A protein surface that mixes exposed hydrophobic side chains with positive charges poses a double problem: a binder must cover the greasy part while accommodating the charges and free backbone groups around it. The target here, a YqgF/RNase H-like domain-containing protein from the Terrabacteria group, presents such a site, much of it on loops.

Target sequence: MNSTCIVAVDPGRAKCGVAVLSATGQVLHQDIIPTEMVGETVDMLMRQHGARSIVIGRGTAADAVMDRLIEFRERSQIITVTERNTTLLARRRYWQDHAPGCLTLLLPAGMRIPPRAVDDYAAIIIGERYLHSNGEQ

The starting design is a 65-residue minibinder that meets the site with two helices: SKLKKLKIKRLIYELMYITAKKQLSQYVKNNPDISEEEIIYKQSFIKKILNMVFFLDYLIKKEEQ

A model of the two together, with the target as the first chain:
């Protein structure tokens, strides 16, 4: 059975994006959480969804987030993925899920700034990168 | 009809300016990790919109003569 979920994390100093993706890339959960809660939250999500792997983006806050994760999970369960253009793709994904209002549509697509943080969408992009890389094998 | 078209275009650019400025202001306030490079890039775009508003004001005044 190829039904194992993953938990993806967009690390940050103050807040983290978290997402749960199925093996086929379906988003089952997404949230933005305080960084100090990342260990407990990821552990809980892994238990709830039967996930066995954590995928974390490689950023400036990644080491601190890694330290919190290993309090709950084995390092062998944690995979690092390159963070290239994640913010841009996260904003693009936000607008796909949330149709822009008429005033926002006056702006070029690349200049439309979401009304909230999109760290949850960044986590989704990170998880998708991992799944696509492994699917190519 | 020419003057009316200029006034509509000016209104559109003014709305673009107000919207882009509000979005950037909110984003900067809510995102302490944002790079200065990204802020400067977005500000340059907003400045171009404002310059277009000024240019349209000039054209409207010439047309009203």

Structures and effects on binding alike are computed judgments, not measurements.

Round 1 combines Q23T, L24F and K42L, and prediction places the variant below the running best, the starting design. Binder Gln23 had hydrogen-bonded to target Thr104 and the backbone of target Ile113, a residue that binder Lys42 packed against and binder Leu24 grazed. The variant has no reliable bound arrangement, so no single mutation can be blamed.

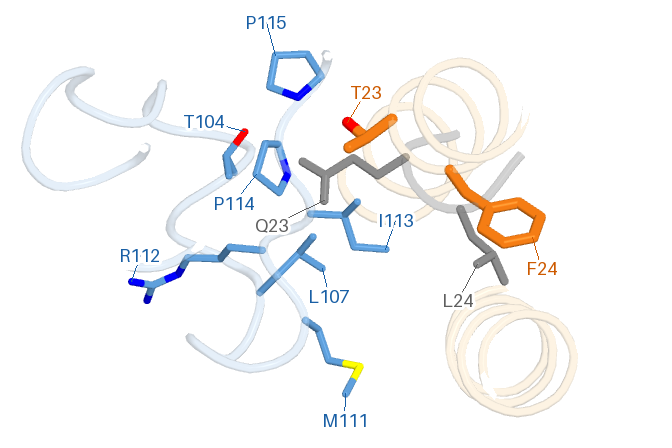
Q23T and L24F near target Thr104 and Ile113, with old side chains gray, new ones orange and target residues blue. The close-ups each come from a single predicted structure, whose polar contacts are dashed; only those that persist from model to model count as bonds in the text.

In round 2, with A20G, the predicted strength of binding shrinks. Binder Ala20, in the first helix, had rested on target Leu107, and the variant cannot be placed with confidence. Glycine removes the methyl group and tends to loosen a helix; either effect could contribute.

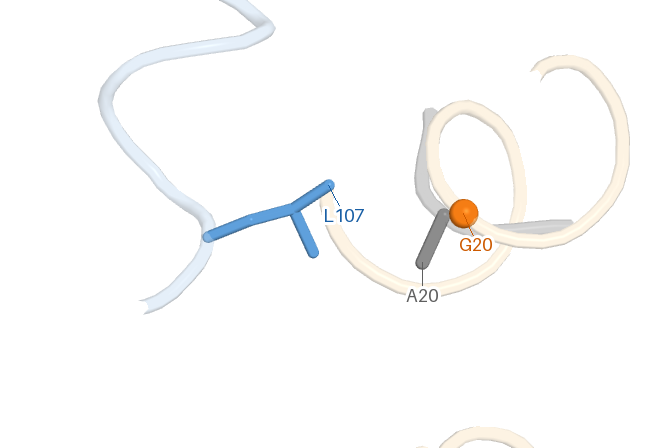
A20G beside target Leu107.

Round 3 makes N31E, and the expected affinity increases greatly. Asn31, in the binder's loop, only brushed target Ala117, whereas Glu31 forms a salt bridge with target Lys15. That attraction apparently outweighs the like charge of target Asp119 nearby and the loss of a hydrogen bond from binder Lys42 to the backbone of target Gly110. N31E is carried forward.

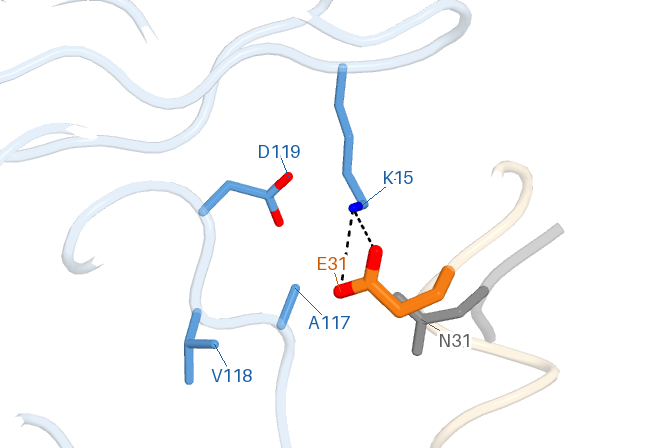
N31E among target Lys15, Ala117 and Asp119.

For Q23E, Q26I and D33F in round 4, the computed call is much weaker binding than the running best. The mutations replace the hydrogen-bonding amide of binder Gln23, alter a glancing contact with target Pro115, and remove the carboxylate that paired binder Asp33 with target Arg13. Lost polar contacts are a plausible cause, but no dependable complex emerges to confirm it.

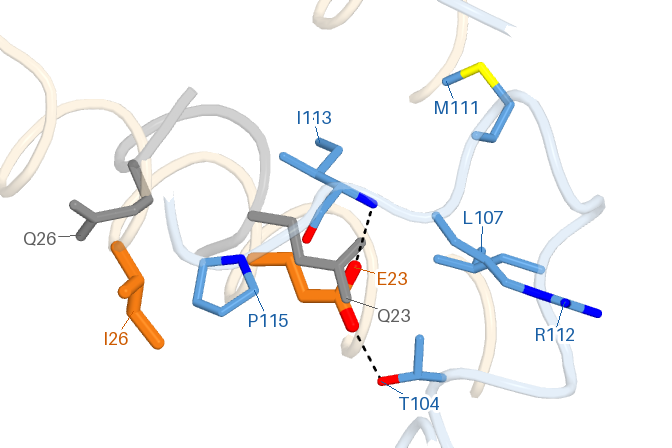
Q23E and Q26I near target Thr104, Ile113 and Pro115.

Round 5 tests Q26T, which is predicted to bind about level with the running best. Both side chains merely skim target Pro115, and although binder Lys42 regains its hydrogen bond to target Gly110, the mutation is not kept.

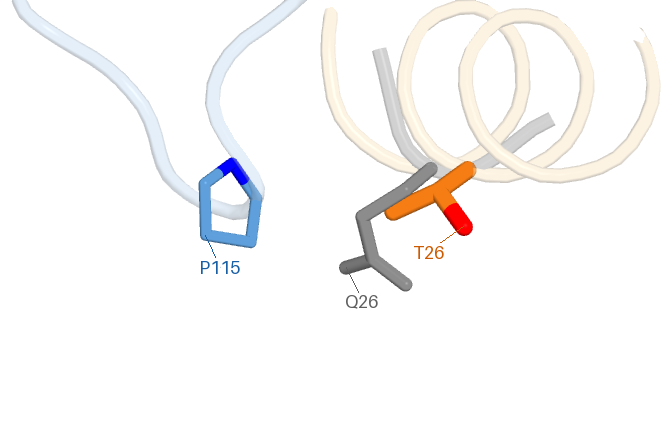
Q26T beside target Pro115.

With Y27M, K42E and F45Y in round 6, modelled binding strength falls sharply. Binder Met27 and Glu42 still pack on target Ile113, but the hydrogen bond from binder Tyr27 to target Arg91 is gone. Phe45, in the binder's second helix, had covered target Leu107, Pro108 and Met111; tyrosine retains only Met111. Binder Ala20 and Gln23 also lose target Leu107 and Thr104 respectively, suggesting a wider shift that cannot be assigned to one mutation.

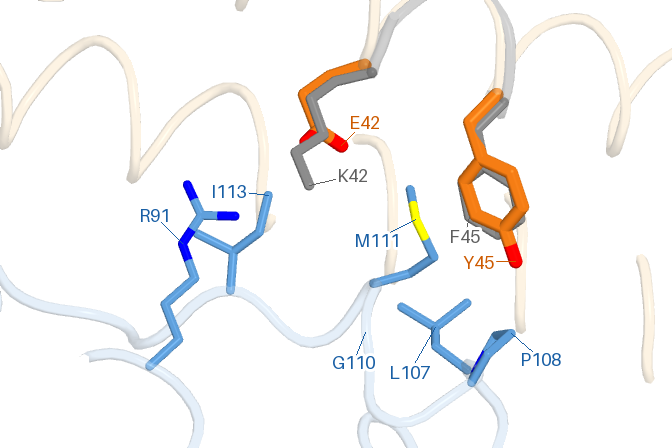
F45Y and K42E near target Arg91, Leu107, Met111 and Ile113.

Round 7 introduces I49L, and predicted affinity is maintained. Neither isomer holds a steady contact with the target from this second-helix position. Elsewhere, binder Leu24 settles on target Ile113 and binder Lys42 bonds to target Gly110, without evident benefit. The running best stands.

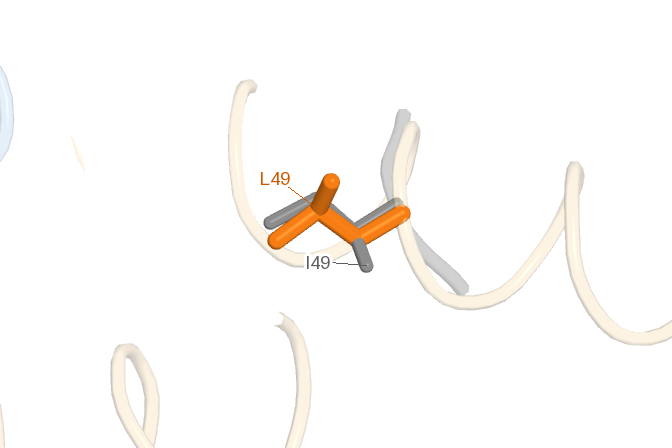
I49L, with no target residue close enough to be drawn.

Round 8 brings Q23L, Q26T and I60V, and binding is computed to be far weaker. No trustworthy placement is found. Since Q26T alone was neutral and binder Ile60 had no steady target contact, suspicion falls on binder Leu23, whose side chain cannot make glutamine's hydrogen bonds.

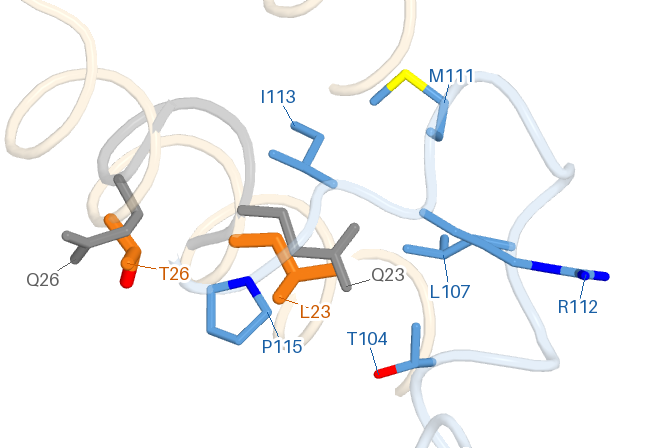
Q23L and Q26T near target Thr104, Ile113 and Pro115.

In round 9, K42Y is predicted to rank above the running best. Binder Lys42 had held a positive charge close to target Arg91. Tyrosine hydrogen-bonds to that arginine instead, keeps the packing on target Ile113 and adds target Met111. The gain probably reflects both relief of repulsion and an aromatic ring suited to the edge of a hydrophobic patch. K42Y joins N31E.

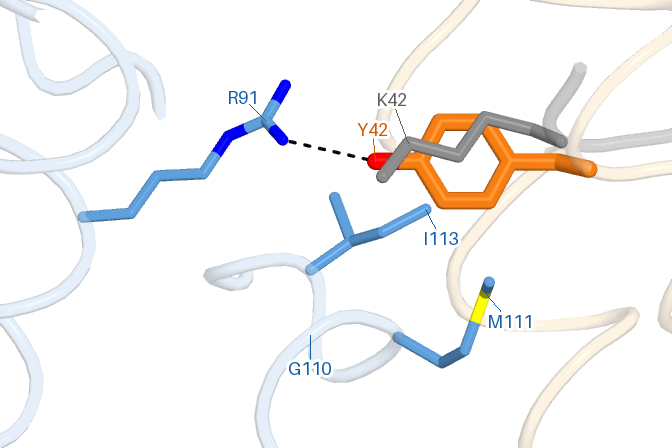
K42Y among target Arg91, Met111 and Ile113.

For M16R, Q23R and D33F in round 10, expected binding strength drops steeply, and the binder's position becomes uncertain. Binder Met16 had lain on target Leu106 and Leu107, binder Gln23 had bonded to target Thr104 and Ile113, and binder Asp33 had paired with target Arg13. Bringing two arginines to a largely nonpolar surface while deleting a salt bridge offers several possible causes.

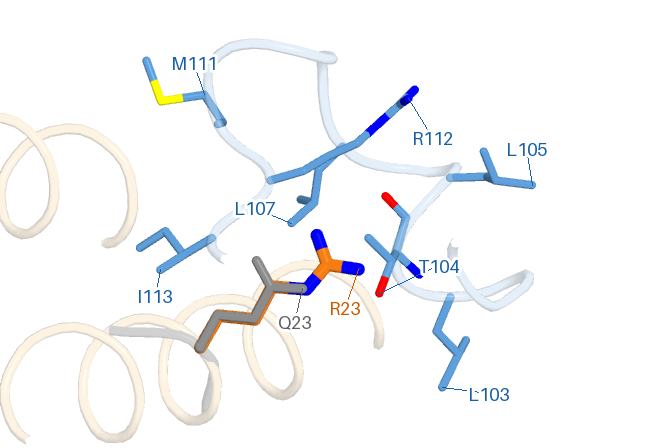
Q23R, laid onto the earlier design's pose, near target Thr104, Leu107 and Ile113.

Round 11 tests Q23F alone, and predicted affinity decreases greatly. The ring packs against target Thr104, Leu107, Arg112 and Ile113, and binder Thr19 gains contact with target Leu107, but glutamine's hydrogen bonds disappear. With these neighbours, the extra packing seemingly fails to repay the polar loss.

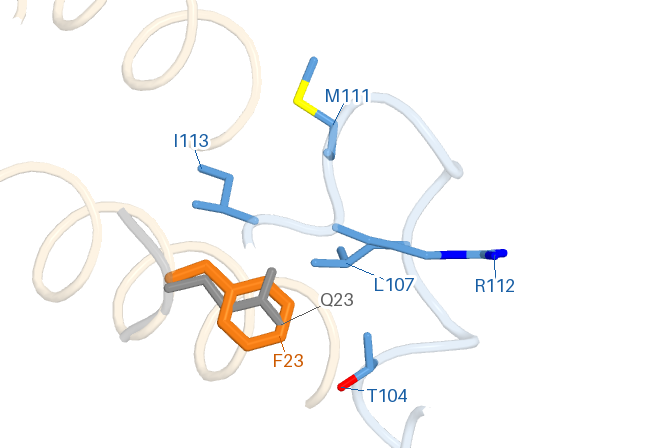
Q23F among target Thr104, Leu107, Arg112 and Ile113.

For E31F in round 12, the call is much weaker predicted binding. Phenylalanine lies against target Ala117 but gives up the salt bridge to target Lys15. Together with round 3, this suggests that negative charge is worth more than packing at this loop position.

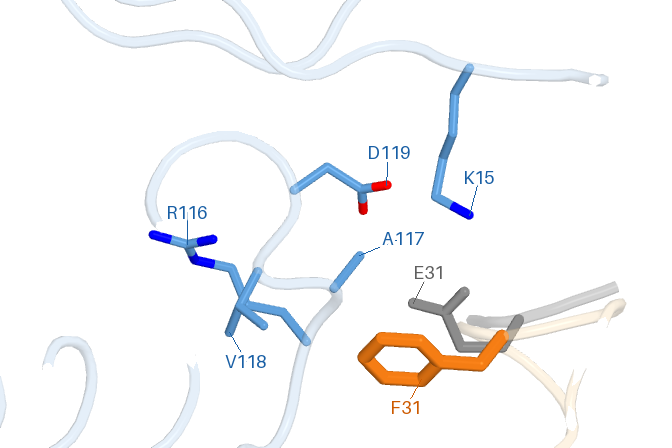
E31F near target Lys15 and Ala117.

Round 13 combines L15Y, T19I and F45P, which computation places far below the running best. Binder Leu15 had packed on target Leu103, while tyrosine only grazes target Leu106. Binder Ile19 keeps target Leu103 and adds Leu107, but binder Pro45 holds only target Met111 and may distort its helix. Despite some new contacts elsewhere, binder Gln23, Glu38 and Tyr41 lose target Thr104, Arg91 and Met111 respectively.

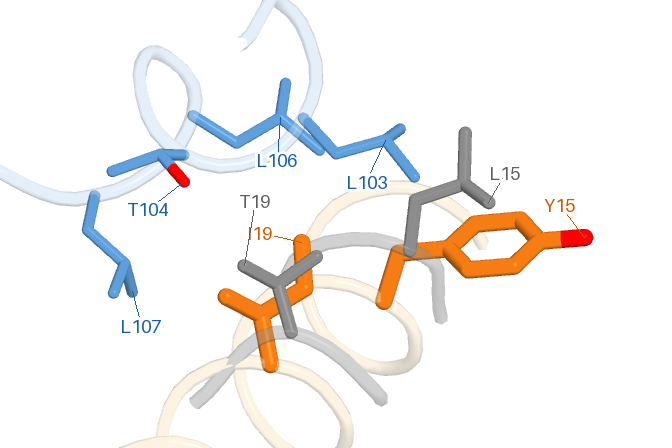
T19I and L15Y near target Leu103, Leu106 and Leu107.

With L15H, A20L and Y42H in round 14, computed binding strength shrinks markedly, and no convincing complex forms. Histidines replace the residues that covered target Leu103 and linked target Arg91, Met111 and Ile113, while leucine adds bulk where alanine met target Leu107. Lost hydrophobic cover and crowding are both possible explanations.

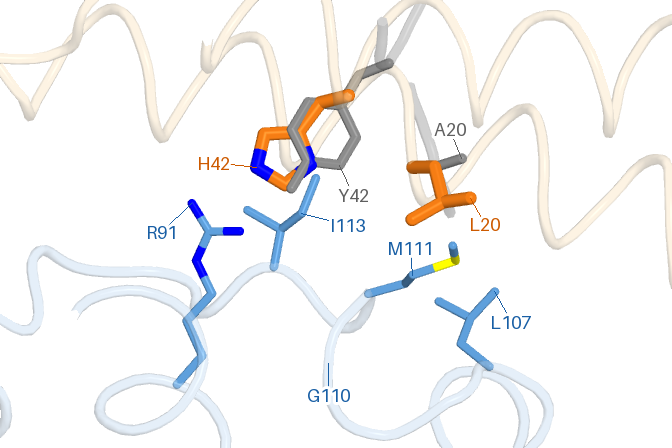
Y42H and A20L near target Arg91, Leu107, Met111 and Ile113.

Round 15 makes Q23N, and expected affinity falls a long way. Asparagine still packs on target Ile113 but bonds neither to its backbone nor to target Thor104. One methylene shorter, the amide presumably cannot reach.

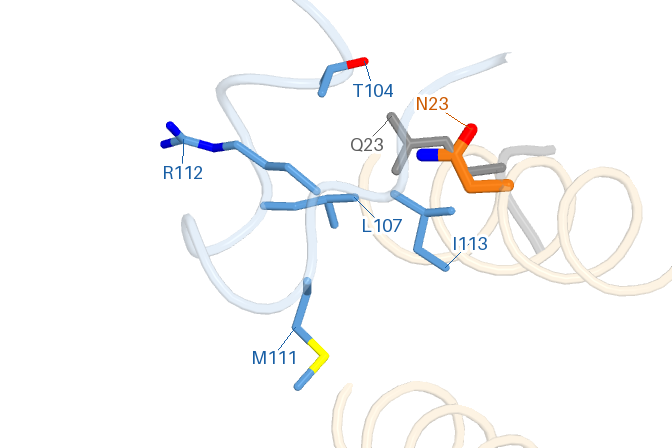
Q23N near target Thr104 and Ile113.

For Q23F, Y27M and E37A in round 16, the computed call is improved binding, and all three are carried forward. Binder Phe23 packs on the same residues as in round 11. Binder Met27 keeps target Ile113 but drops tyrosine's hydrogen bond to target Arg91, and binder position 37 has no steady contact before or after. Binder Gln26 now hydrogen-bonds to the backbone of target Ile113 and Pro114, while binder Thr19 moves from target Leu103 to Leu107. Binder Ala20 leaves target Leu107, and binder Glu31 exchanges target Lys15 for Arg91.

Because Q23F alone fared so poorly on the same running best, the difference must come from Y27M, E37A or both. One reading is that flexible methionine lets the first helix resettle, so that binder Gln26 takes over the backbone bonding once supplied by Gln23.

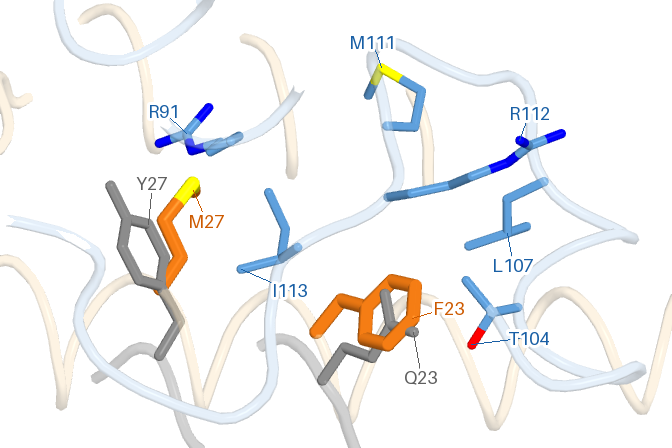
Q23F and Y27M among target Arg91, Thr104, Leu107 and Ile113.

Round 17 tests N30D, and prediction puts it far below the running best. Binder Asn30, at the end of the first helix, had packed on target Arg116 and Ala117 and bonded through its own backbone to target Lys15. The variant cannot be reliably positioned. An acid might seem suited to such basic neighbours, and the contacts do not explain the result.

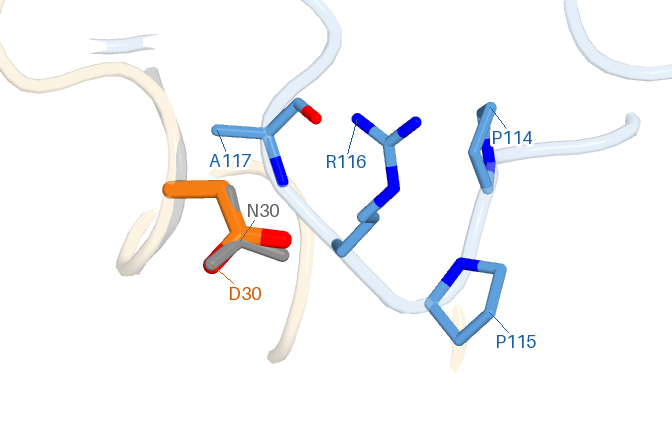
N30D, laid onto the earlier design's pose, near target Pro115, Arg116 and Ala117.

The best design overall is that of round 16, carrying Q23F, Y27M, N31E, E37A and K42Y. Its interface is modelled with confidence, and it is predicted to bind far better than the start.

Final sequence: SKLKKLKIKRLIYELMYITAKKFLSQMVKNEPDISEAEIIYYQSFIKKILNMVFFLDYLIKKEEQ

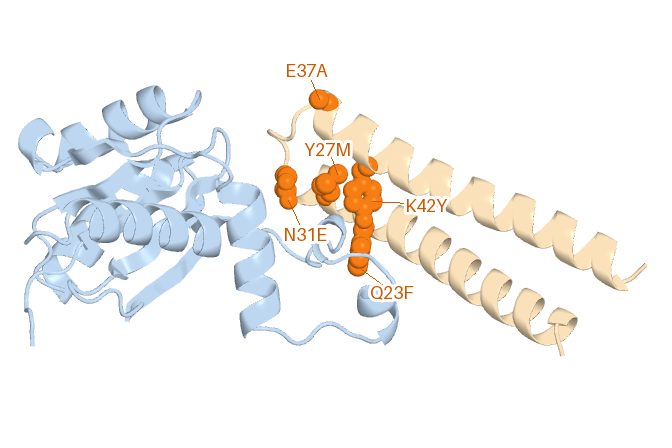
The whole final complex, with the target pale blue, the binder pale orange and side chains that differ from the start as orange spheres.

The predictions favor a binder that covers the target's hydrophobic stretch from Leu103 to Ile113, using Leu15, Met16, Thr19, Phe23 and Met27 from its first helix and aromatic Tyr41, Tyr42 and Phe45 from its second. Around this core they favor acids at particular binder positions: Glu31 and Glu38 for target Arg91, and Asp33 for target Arg13. They also appear to favor an amide that reaches the backbone of target Ile113, either binder Gln23 or, when Phe23 comes with Met27 and Ala37, binder Gln26.

On the binder, they disfavor lysine at position 42 beside target Arg91, glycine at 20, aspartate at 30, loss of the acid at 31, and any replacement of Gln23 that leaves its hydrogen bonding uncompensated. Changes to binder Leu15, Met16, Asp33 and Phe45 also look risky, although these were tested only alongside other mutations.